The target is an HTH arsR-type domain-containing protein from unclassified Planctomycetota.

Target sequence: MRDDEALAWGGLLRAFGHPTRLMILAELLEGTRCVNDMTELLDRPQPNVSQHLMALRKGGLVDFYREGHSRCYYLARPDLVRGLFDLLEQEARRLSETGQTSTRKREASRKVKPSGGPGP

Starting minibinder sequence: QEFKVDLTPEEERIFEKYRAGYNKNWRSAQKTEEYIKKRDPEKGEEYLRITYEYFTARARRIVAEELAKQ

Structure prediction before any mutation:
């Protein structure tokens, strides 16, 4: 692995590394969301959601277009985000099958998708 | 521009209560694809394909889970 690859991948993983950002990414897998819709879906204050969206954009994971006065965010890397979540779900299932505690991970996953039902 | 997925008539009856939400989100995905493809046509096509695959996989999971409850 080259040093520039390790730096880039480290930065990418740091962009994923926050619970609110994971919730945002999971929601964006279900479609484009403008900031106000996102704050309602996540039940979070708008400044907090906006700060995390900007961090995700700096990390290259999301981007936006303007619709009227709102920024509407979409996944810039939908293949990567979907793939990461597939891996995380596999690991959560493996840990539950071995009897290791994964209760907090399962609770966080349930909370990420309580309001829209089964999406898109 | 409705979200289309191959379902049996029984599966479609189950999926009906989710259809409006899927159509809304699919329209947003198509609008997003149009925005992206003006700048990069291949990225626009990739975005819509991956989003469609995700929607389809989730729609089929929902129907399968509800059928298993019957």
């Amino acid at each position: 692995m080259r040093d520039d690859e390790a730096l880039a991948w480290g930065g990418l993983l740091r962009a994923f590394g926050h619970p609110t950002r994971l919730m945002i990414l999971a929601e964006l897998l279900e479609g484009t969301r403008c900031v106000n819709d996102m704050t309602e879906l996540l039940d979070r204050p708008q400044p907090n959601v906006s700060q995390h969206l900007m961090a995700l954009r700096k990390g290259g994971l999301v981007d936006f277009y303007r619709e009227g006065h709102s920024r509407c965010y979409y996944l810039a890397r939908p293949d990567l985000v979907r793939g990461l979540f597939d891996l995380l779900e596999q690991e959560a299932r493996r840990l539950s099958e071995t009897g290791q505690t994964s209760t907090r991970k399962r609770e966080a996953s349930r909370k990420v998708k309580p309001s829209g039902g089964p999406g898109p | 521009q409705e979200f289309k997925v191959d379902l049996t008539p029984e599966e479609e009856r189950i999926f009906e209560k989710y259809r409006a939400g899927y159509n809304k989100n699919w329209r947003s995905a198509q609008k997003t694809e149009e925005y992206i493809k003006k700048r990069d046509p291949e990225k626009g096509e990739e975005y819509l394909r991956i989003t469609y695959e995700y929607f389809t996989a989730r729609a089929r999971r929902i129907v399968a889970e509800e059928l298993a409850k019957q």

Nothing here was measured: every structure and every effect on binding is a computed prediction.

## Variant 1: T32L and I50F

T32L replaced binder Thr32, which hydrogen-bonded to the target's own Thr32 and rested against its Tyr65 and Tyr74. I50F enlarged a residue touching target Pro78 and Asp79. Predicted affinity decreased sharply, and the starting design remained the parent sequence. No reliable complex emerged; a lost hydrogen bond or crowding could have been responsible.

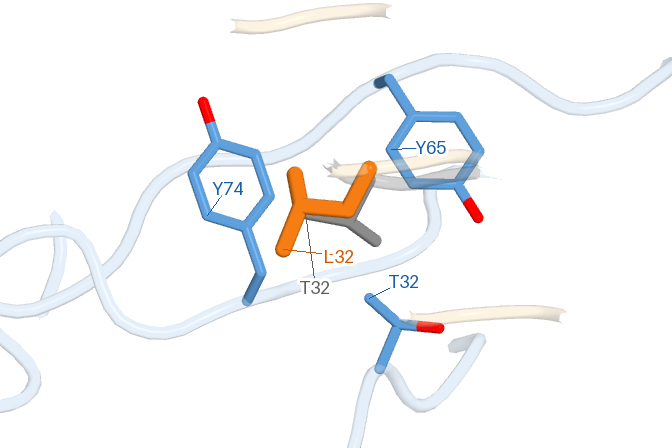
T32L beside target Thr32, Tyr65 and Tyr74, with the old side chain gray, the new one orange and target residues blue. The close-ups each come from a single predicted structure, whose polar contacts are dashed; only those that persist from model to model count as bonds in the text.

## Variant 2: Y22Q and Y35R

Y22Q altered a contact with target Gly119 and Pro120, and Y35R one with target Tyr65 and Tyr74. The calculation strongly disfavored the pair. The binder shifted, leaving Gln22 without a steady partner. Arg35 kept target Tyr65 and reached target Glu67 and the Arg66 backbone, but these polar contacts apparently could not compensate for lost aromatic packing.

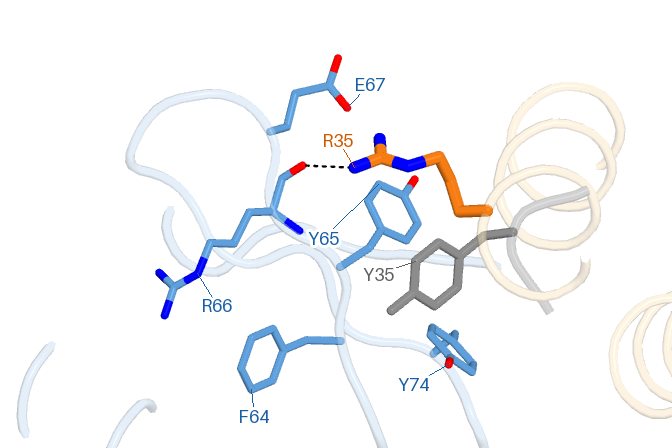
Y35R with target Tyr65, Arg66, Glu67 and Tyr74.

## Variant 3: Y18I and T32I

Y18I changed a residue without lasting target contact, while T32I removed the hydroxyl bonded to target Thr32. This variant came out far behind in the prediction and could not be placed reliably. Isoleucine keeps threonine's branching, so the hydroxyl may have mattered, although Y18I could also have disturbed the fold.

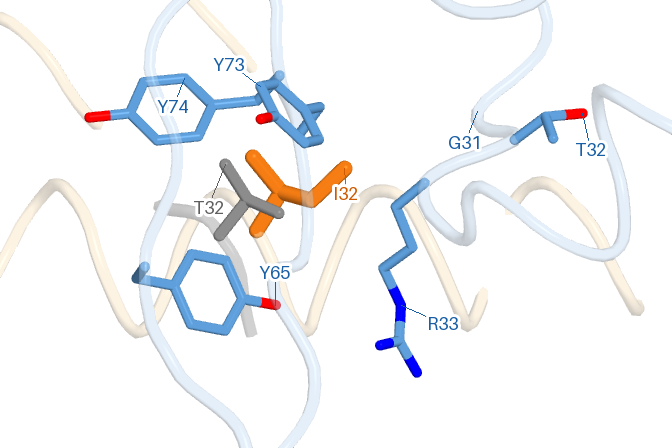
T32I near target Thr32, Tyr65 and Tyr74.

## Variant 4: K43R and T51I

K43R and T51I affected two residues of the binder's second helix, neither in steady contact with the target. The pair was computed to be favorable and entered the parent sequence. Arg43 grazed target Ala76, and Ile51 brushed target Leu28 and Leu29. A nonpolar side chain plausibly suited those leucines, but neither mutation was tested alone.

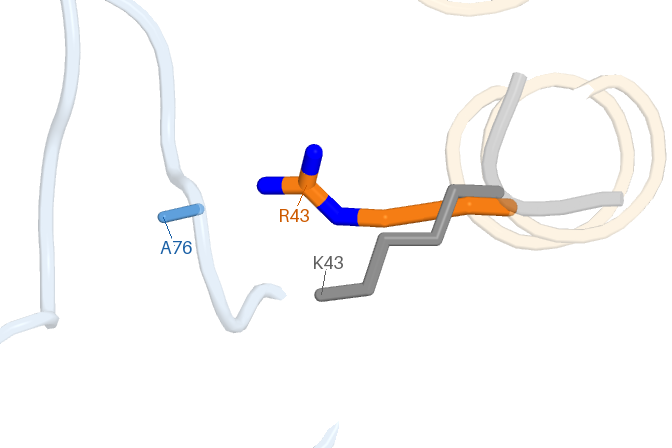
K43R beside target Ala76.

## Variant 5: K31H and T32W

K31H replaced the lysine paired with target Glu67, and T32W the threonine touching target Thr32 and Tyr74. Together they were predicted to diminish binding greatly. No dependable arrangement was found. Histidine is mostly neutral, and tryptophan was perhaps too large for the site.

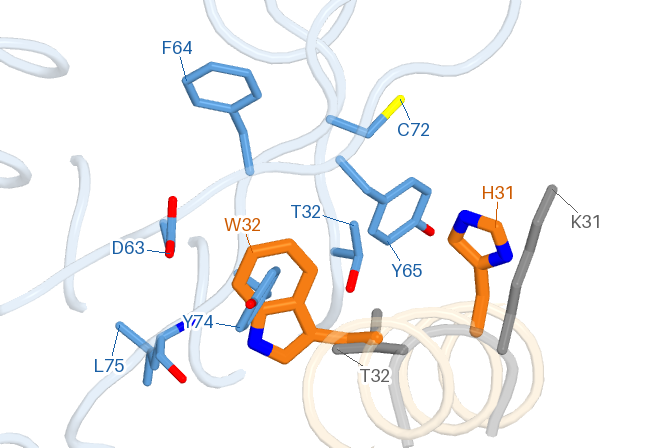
K31H and T32W overlaid on the parent's pose, near target Thr32, Tyr65 and Tyr74.

## Variant 6: Y35L and I36V

Y35L and I36V shrank two side chains lying against target Tyr74, the first also against target Tyr65. Predicted affinity decreased steeply. Val36 kept its contact, whereas Leu35 reached only target Tyr65, suggesting poorer coverage of the aromatic surface on the target's strands.

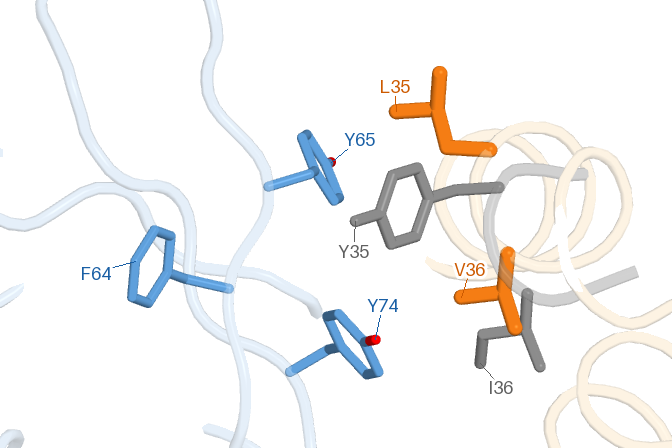
Y35L and I36V with target Phe64, Tyr65 and Tyr74.

## Variant 7: E53Q and R58L

E53Q and R58L neutralized the binder's salt-bridge partners for target Arg82 and Glu30, respectively. The combination was computed to be highly unfavorable. Its position on the target was uncertain, possibly because the second helix had lost two charged anchors at once.

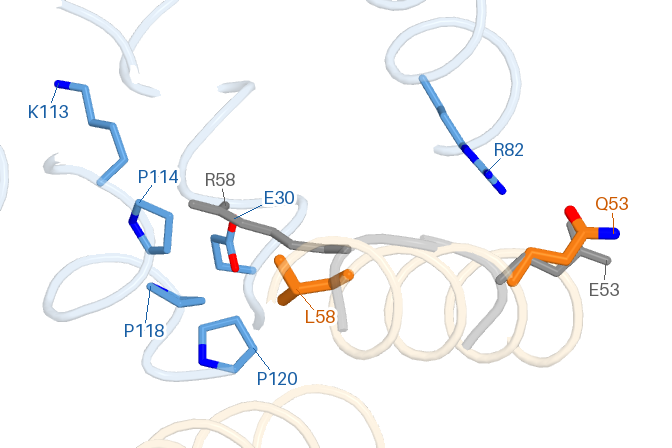
E53Q and R58L superimposed on the parent's pose, with target Arg82 and Glu30.

## Variant 8: Y22D and E65F

Y22D and E65F changed binder residues that had no persistent target contact in the parent sequence. The variant came out behind in the prediction. Neither new residue engaged the target, so the contacts did not explain the result.

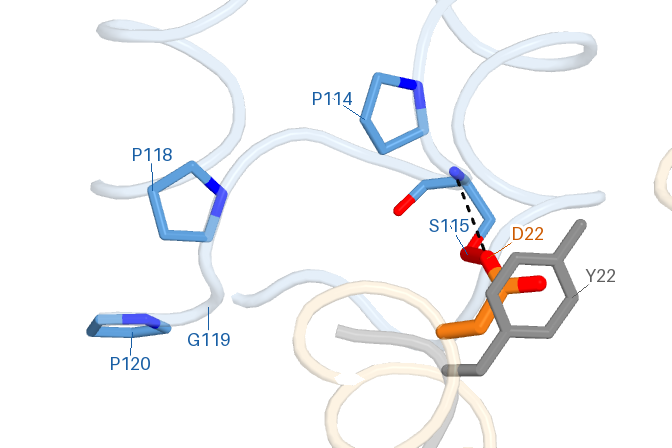
Y22D near target Pro118, Gly119 and Pro120.

## Variant 9: I50M and E53D

I50M altered the residue against target Pro78 and Asp79, and E53D shortened the partner of target Arg82. The calculation disfavored this pair. Met50 preserved both contacts, but Asp53 hardly reached the arginine, suggesting that the salt bridge needed length as well as charge.

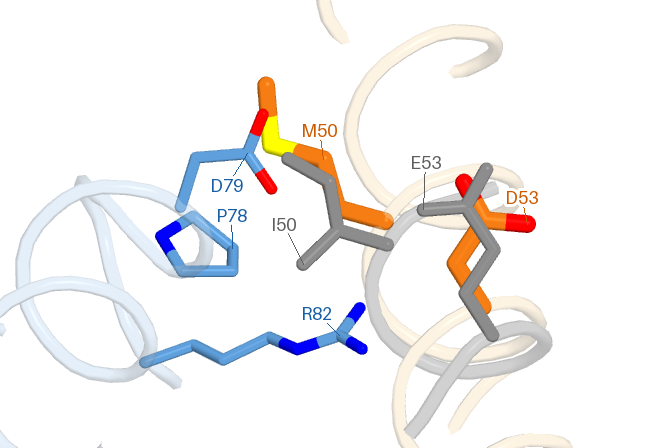
I50M and E53D with target Pro78, Asp79 and Arg82.

## Variant 10: N25M and S28E

N25M replaced an asparagine hydrogen-bonded to target Arg33 and the Glu30 backbone; S28E replaced a serine bonded to the target's Thr32 backbone. Predicted affinity decreased markedly. The binder moved, with Met25 against target Glu30 and Glu28 paired with target Arg33. The new salt bridge seemed a poor substitute for the hydrogen bonds along this loop.

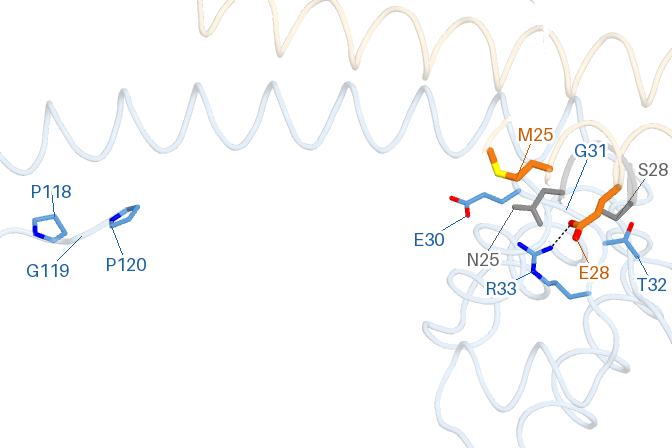
N25M and S28E beside target Glu30, Thr32 and Arg33.

## Variant 11: G21I and I50V

G21I added a side chain where no steady contact existed, and I50V trimmed the residue on target Pro78 and Asp79. Predicted affinity was essentially unchanged, and neither mutation was kept. Ile21 skimmed target Gly119, while Val50 retained its partners and added target Arg82. A smaller branched residue appeared tolerable there.

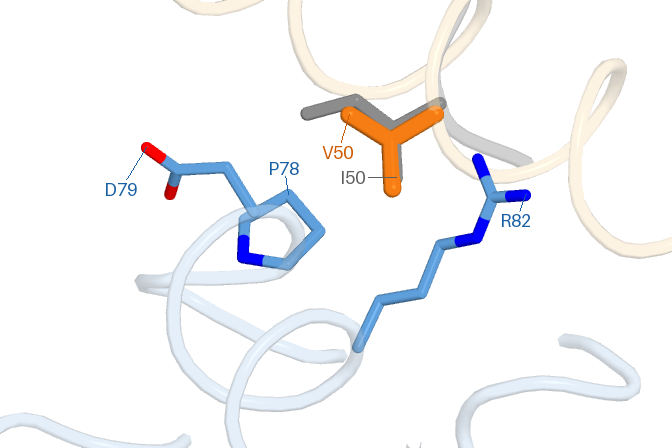
I50V with target Pro78, Asp79 and Arg82.

## Variant 12: I36L and F55L

I36L and F55L changed residues resting on target Tyr74 and Glu30, respectively. They were predicted to boost binding, and both joined the parent sequence. The leucines kept those contacts. Elsewhere, binder Thr32 gained packing and a hydrogen bond with target Tyr65, and binder Tyr47 bonded to target Thr32. The benefit may therefore have come from better seating of neighboring residues.

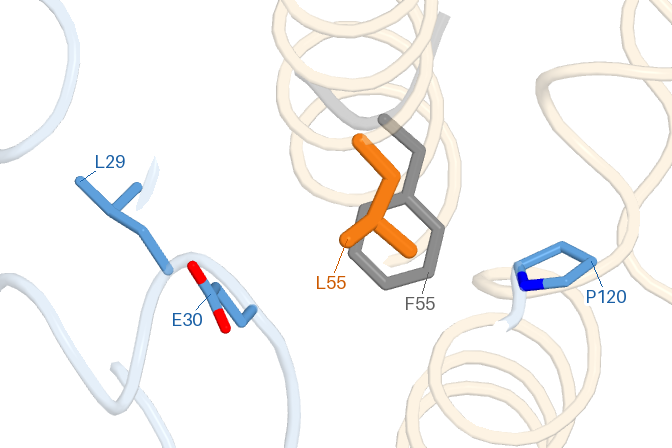
F55L near target Leu29 and Glu30.

## Variant 13: Y35K and E53Y

Y35K removed the ring against target Tyr65 and Tyr74, and E53Y the charge paired with target Arg82. The prediction put this variant far behind. Lys35 touched only target Tyr65, and Tyr53 scarcely met the arginine, so both helices probably lost support.

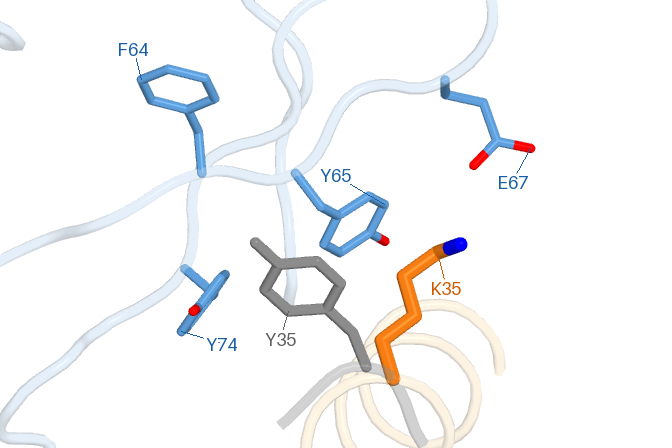
Y35K with target Tyr65, Glu67 and Tyr74.

## Variant 14: S28E and Y35M

S28E replaced the serine bonded to the target's Thr32 backbone, and Y35M the ring on target Tyr65 and Tyr74. The pair was computed to be very unfavorable. Met35 kept both partners, but Glu28 lost the hydrogen bond and approached target Glu67, where like charges probably repelled.

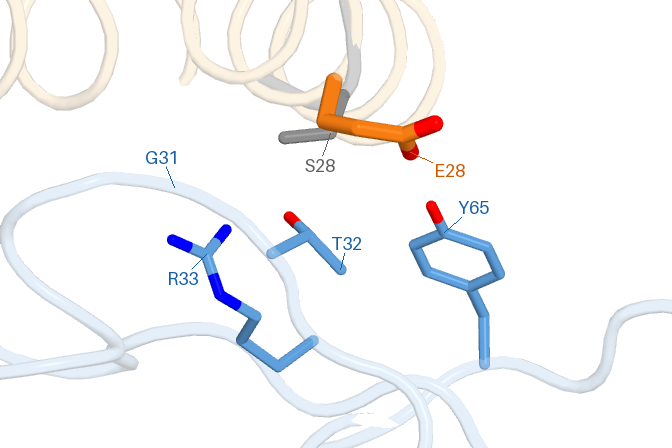
S28E beside target Thr32, Arg33 and Tyr65.

## Variant 15: K17L and Y47S

K17L changed a residue with no stable target partner. Y47S removed a tyrosine that hydrogen-bonded to target Thr32 and lay against target Tyr74 and Pro78. A large decrease in predicted affinity followed. Ser47 only grazed the proline, and the binder shifted, separating its Thr32 from target Tyr65 and its Ile51 from target Leu29. The ring may have braced the surrounding interface.

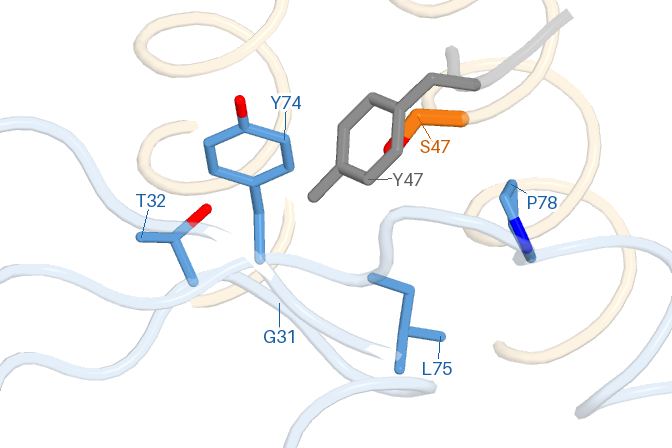
Y47S with target Thr32, Tyr74 and Pro78.

## Variant 16: S28H and L36S

S28H enlarged the serine at target Thr32, while L36S made the contact with target Tyr74 small and polar. The calculation heavily disfavored them. Both new residues made only glancing contacts in a displaced binder. Although binder Arg39 gained a salt bridge to target Asp63, the lost hydrogen bonds and packing presumably outweighed it.

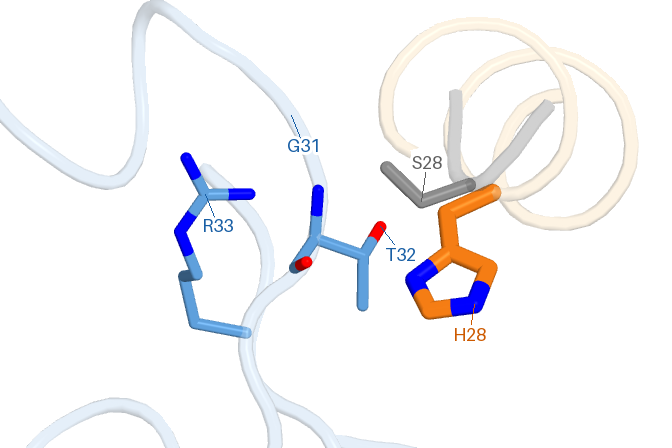
S28H near target Gly31, Thr32 and Arg33.

## Variant 17: K31E and E53L

K31E reversed the charge paired with target Glu67, and E53L removed the one paired with target Arg82. These mutations were predicted to diminish binding. Glu31 now faced a like charge and Leu53 made little contact, so weaker electrostatic attraction was the likely cause.

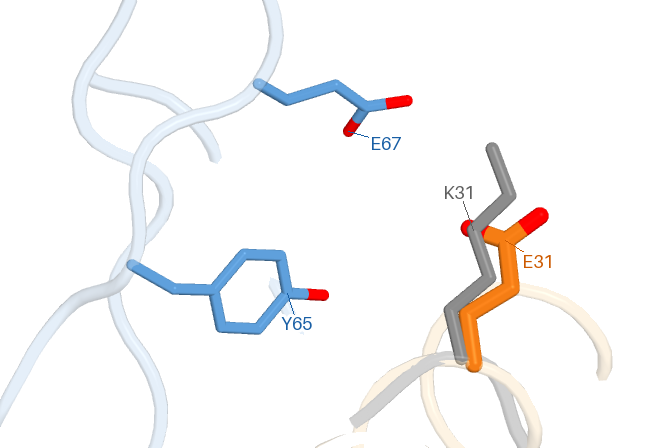
K31E with target Tyr65 and Glu67.

## Variant 18: K17I and R43F

K17I replaced a lysine without steady target contact, and R43F an arginine that merely brushed target Ala76. The variant came out far behind in the prediction, with no trustworthy placement. Such sparse contacts did not account for so large an effect.

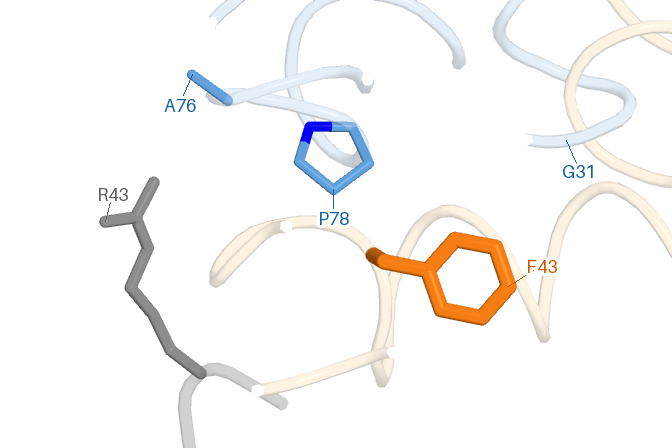
R43F overlaid on the parent's pose, near target Ala76 and Pro78.

## Variant 19: K17M and L55K

K17M changed the same unengaged lysine, and L55K put a positive charge at the contact with target Glu30. Predicted affinity decreased greatly. Lys55 touched that glutamate without forming a salt bridge, and the binder shifted, breaking the bridge from its Glu53 to target Arg82. The position may have needed nonpolar packing more than an opposite charge.

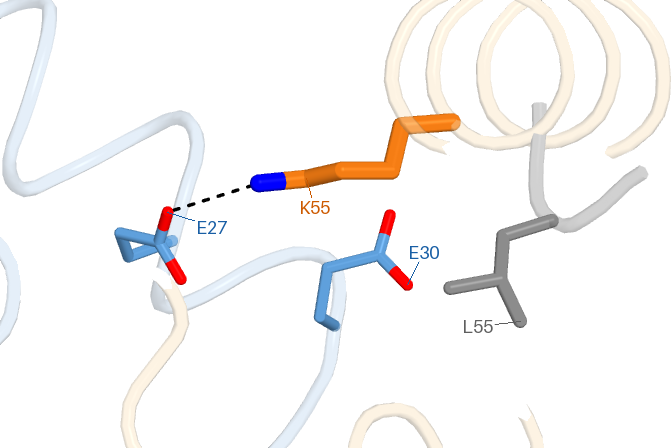
L55K near target Glu27 and Glu30, with the parent binder superimposed on the new pose.

## The final design

Variant 12 was the best overall. Carrying I36L, K43R, T51I and F55L, it came out far ahead of the starting design in the prediction, with a confidently modelled interface.

Final sequence: QEFKVDLTPEEERIFEKYRAGYNKNWRSAQKTEEYLKKRDPERGEEYLRIIYEYLTARARRIVAEELAKQ

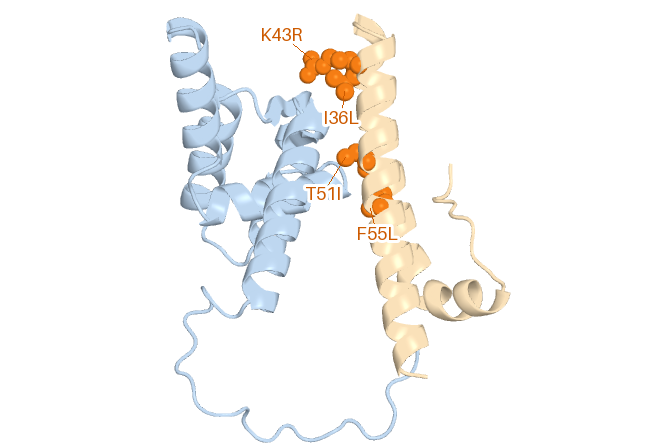
The final complex, with the target pale blue, the binder pale orange and the mutated side chains as orange spheres.

## What the target wants

Because mutations came in pairs, preferences at single positions are inferences. On the binder's first helix, the predictions favored compact hydrogen-bonding residues, Asn25, Ser28 and Thr32, along target residues Glu30 to Arg33. They also favored aromatic Tyr35 and aliphatic Leu36 over the patch formed by target Tyr65 and Tyr74, with positive Lys31 facing target Glu67.

On the second helix, they favored Tyr47 spanning target Thr32, Tyr74 and Pro78, and aliphatic residues at 50, 51 and 55 against target Pro78, Leu29 and Glu30, respectively. Binder Tyr54 also touched the last two but was never varied. Long charged side chains, Glu53 and Arg58, supplied salt bridges to target Arg82 and Glu30.

The calculations disfavored variants that enlarged binder residues 28 or 32, removed the rings at 35 or 47, charged position 55, or broke the existing salt bridges. New salt bridges did not rescue variants that shifted the binder on the target.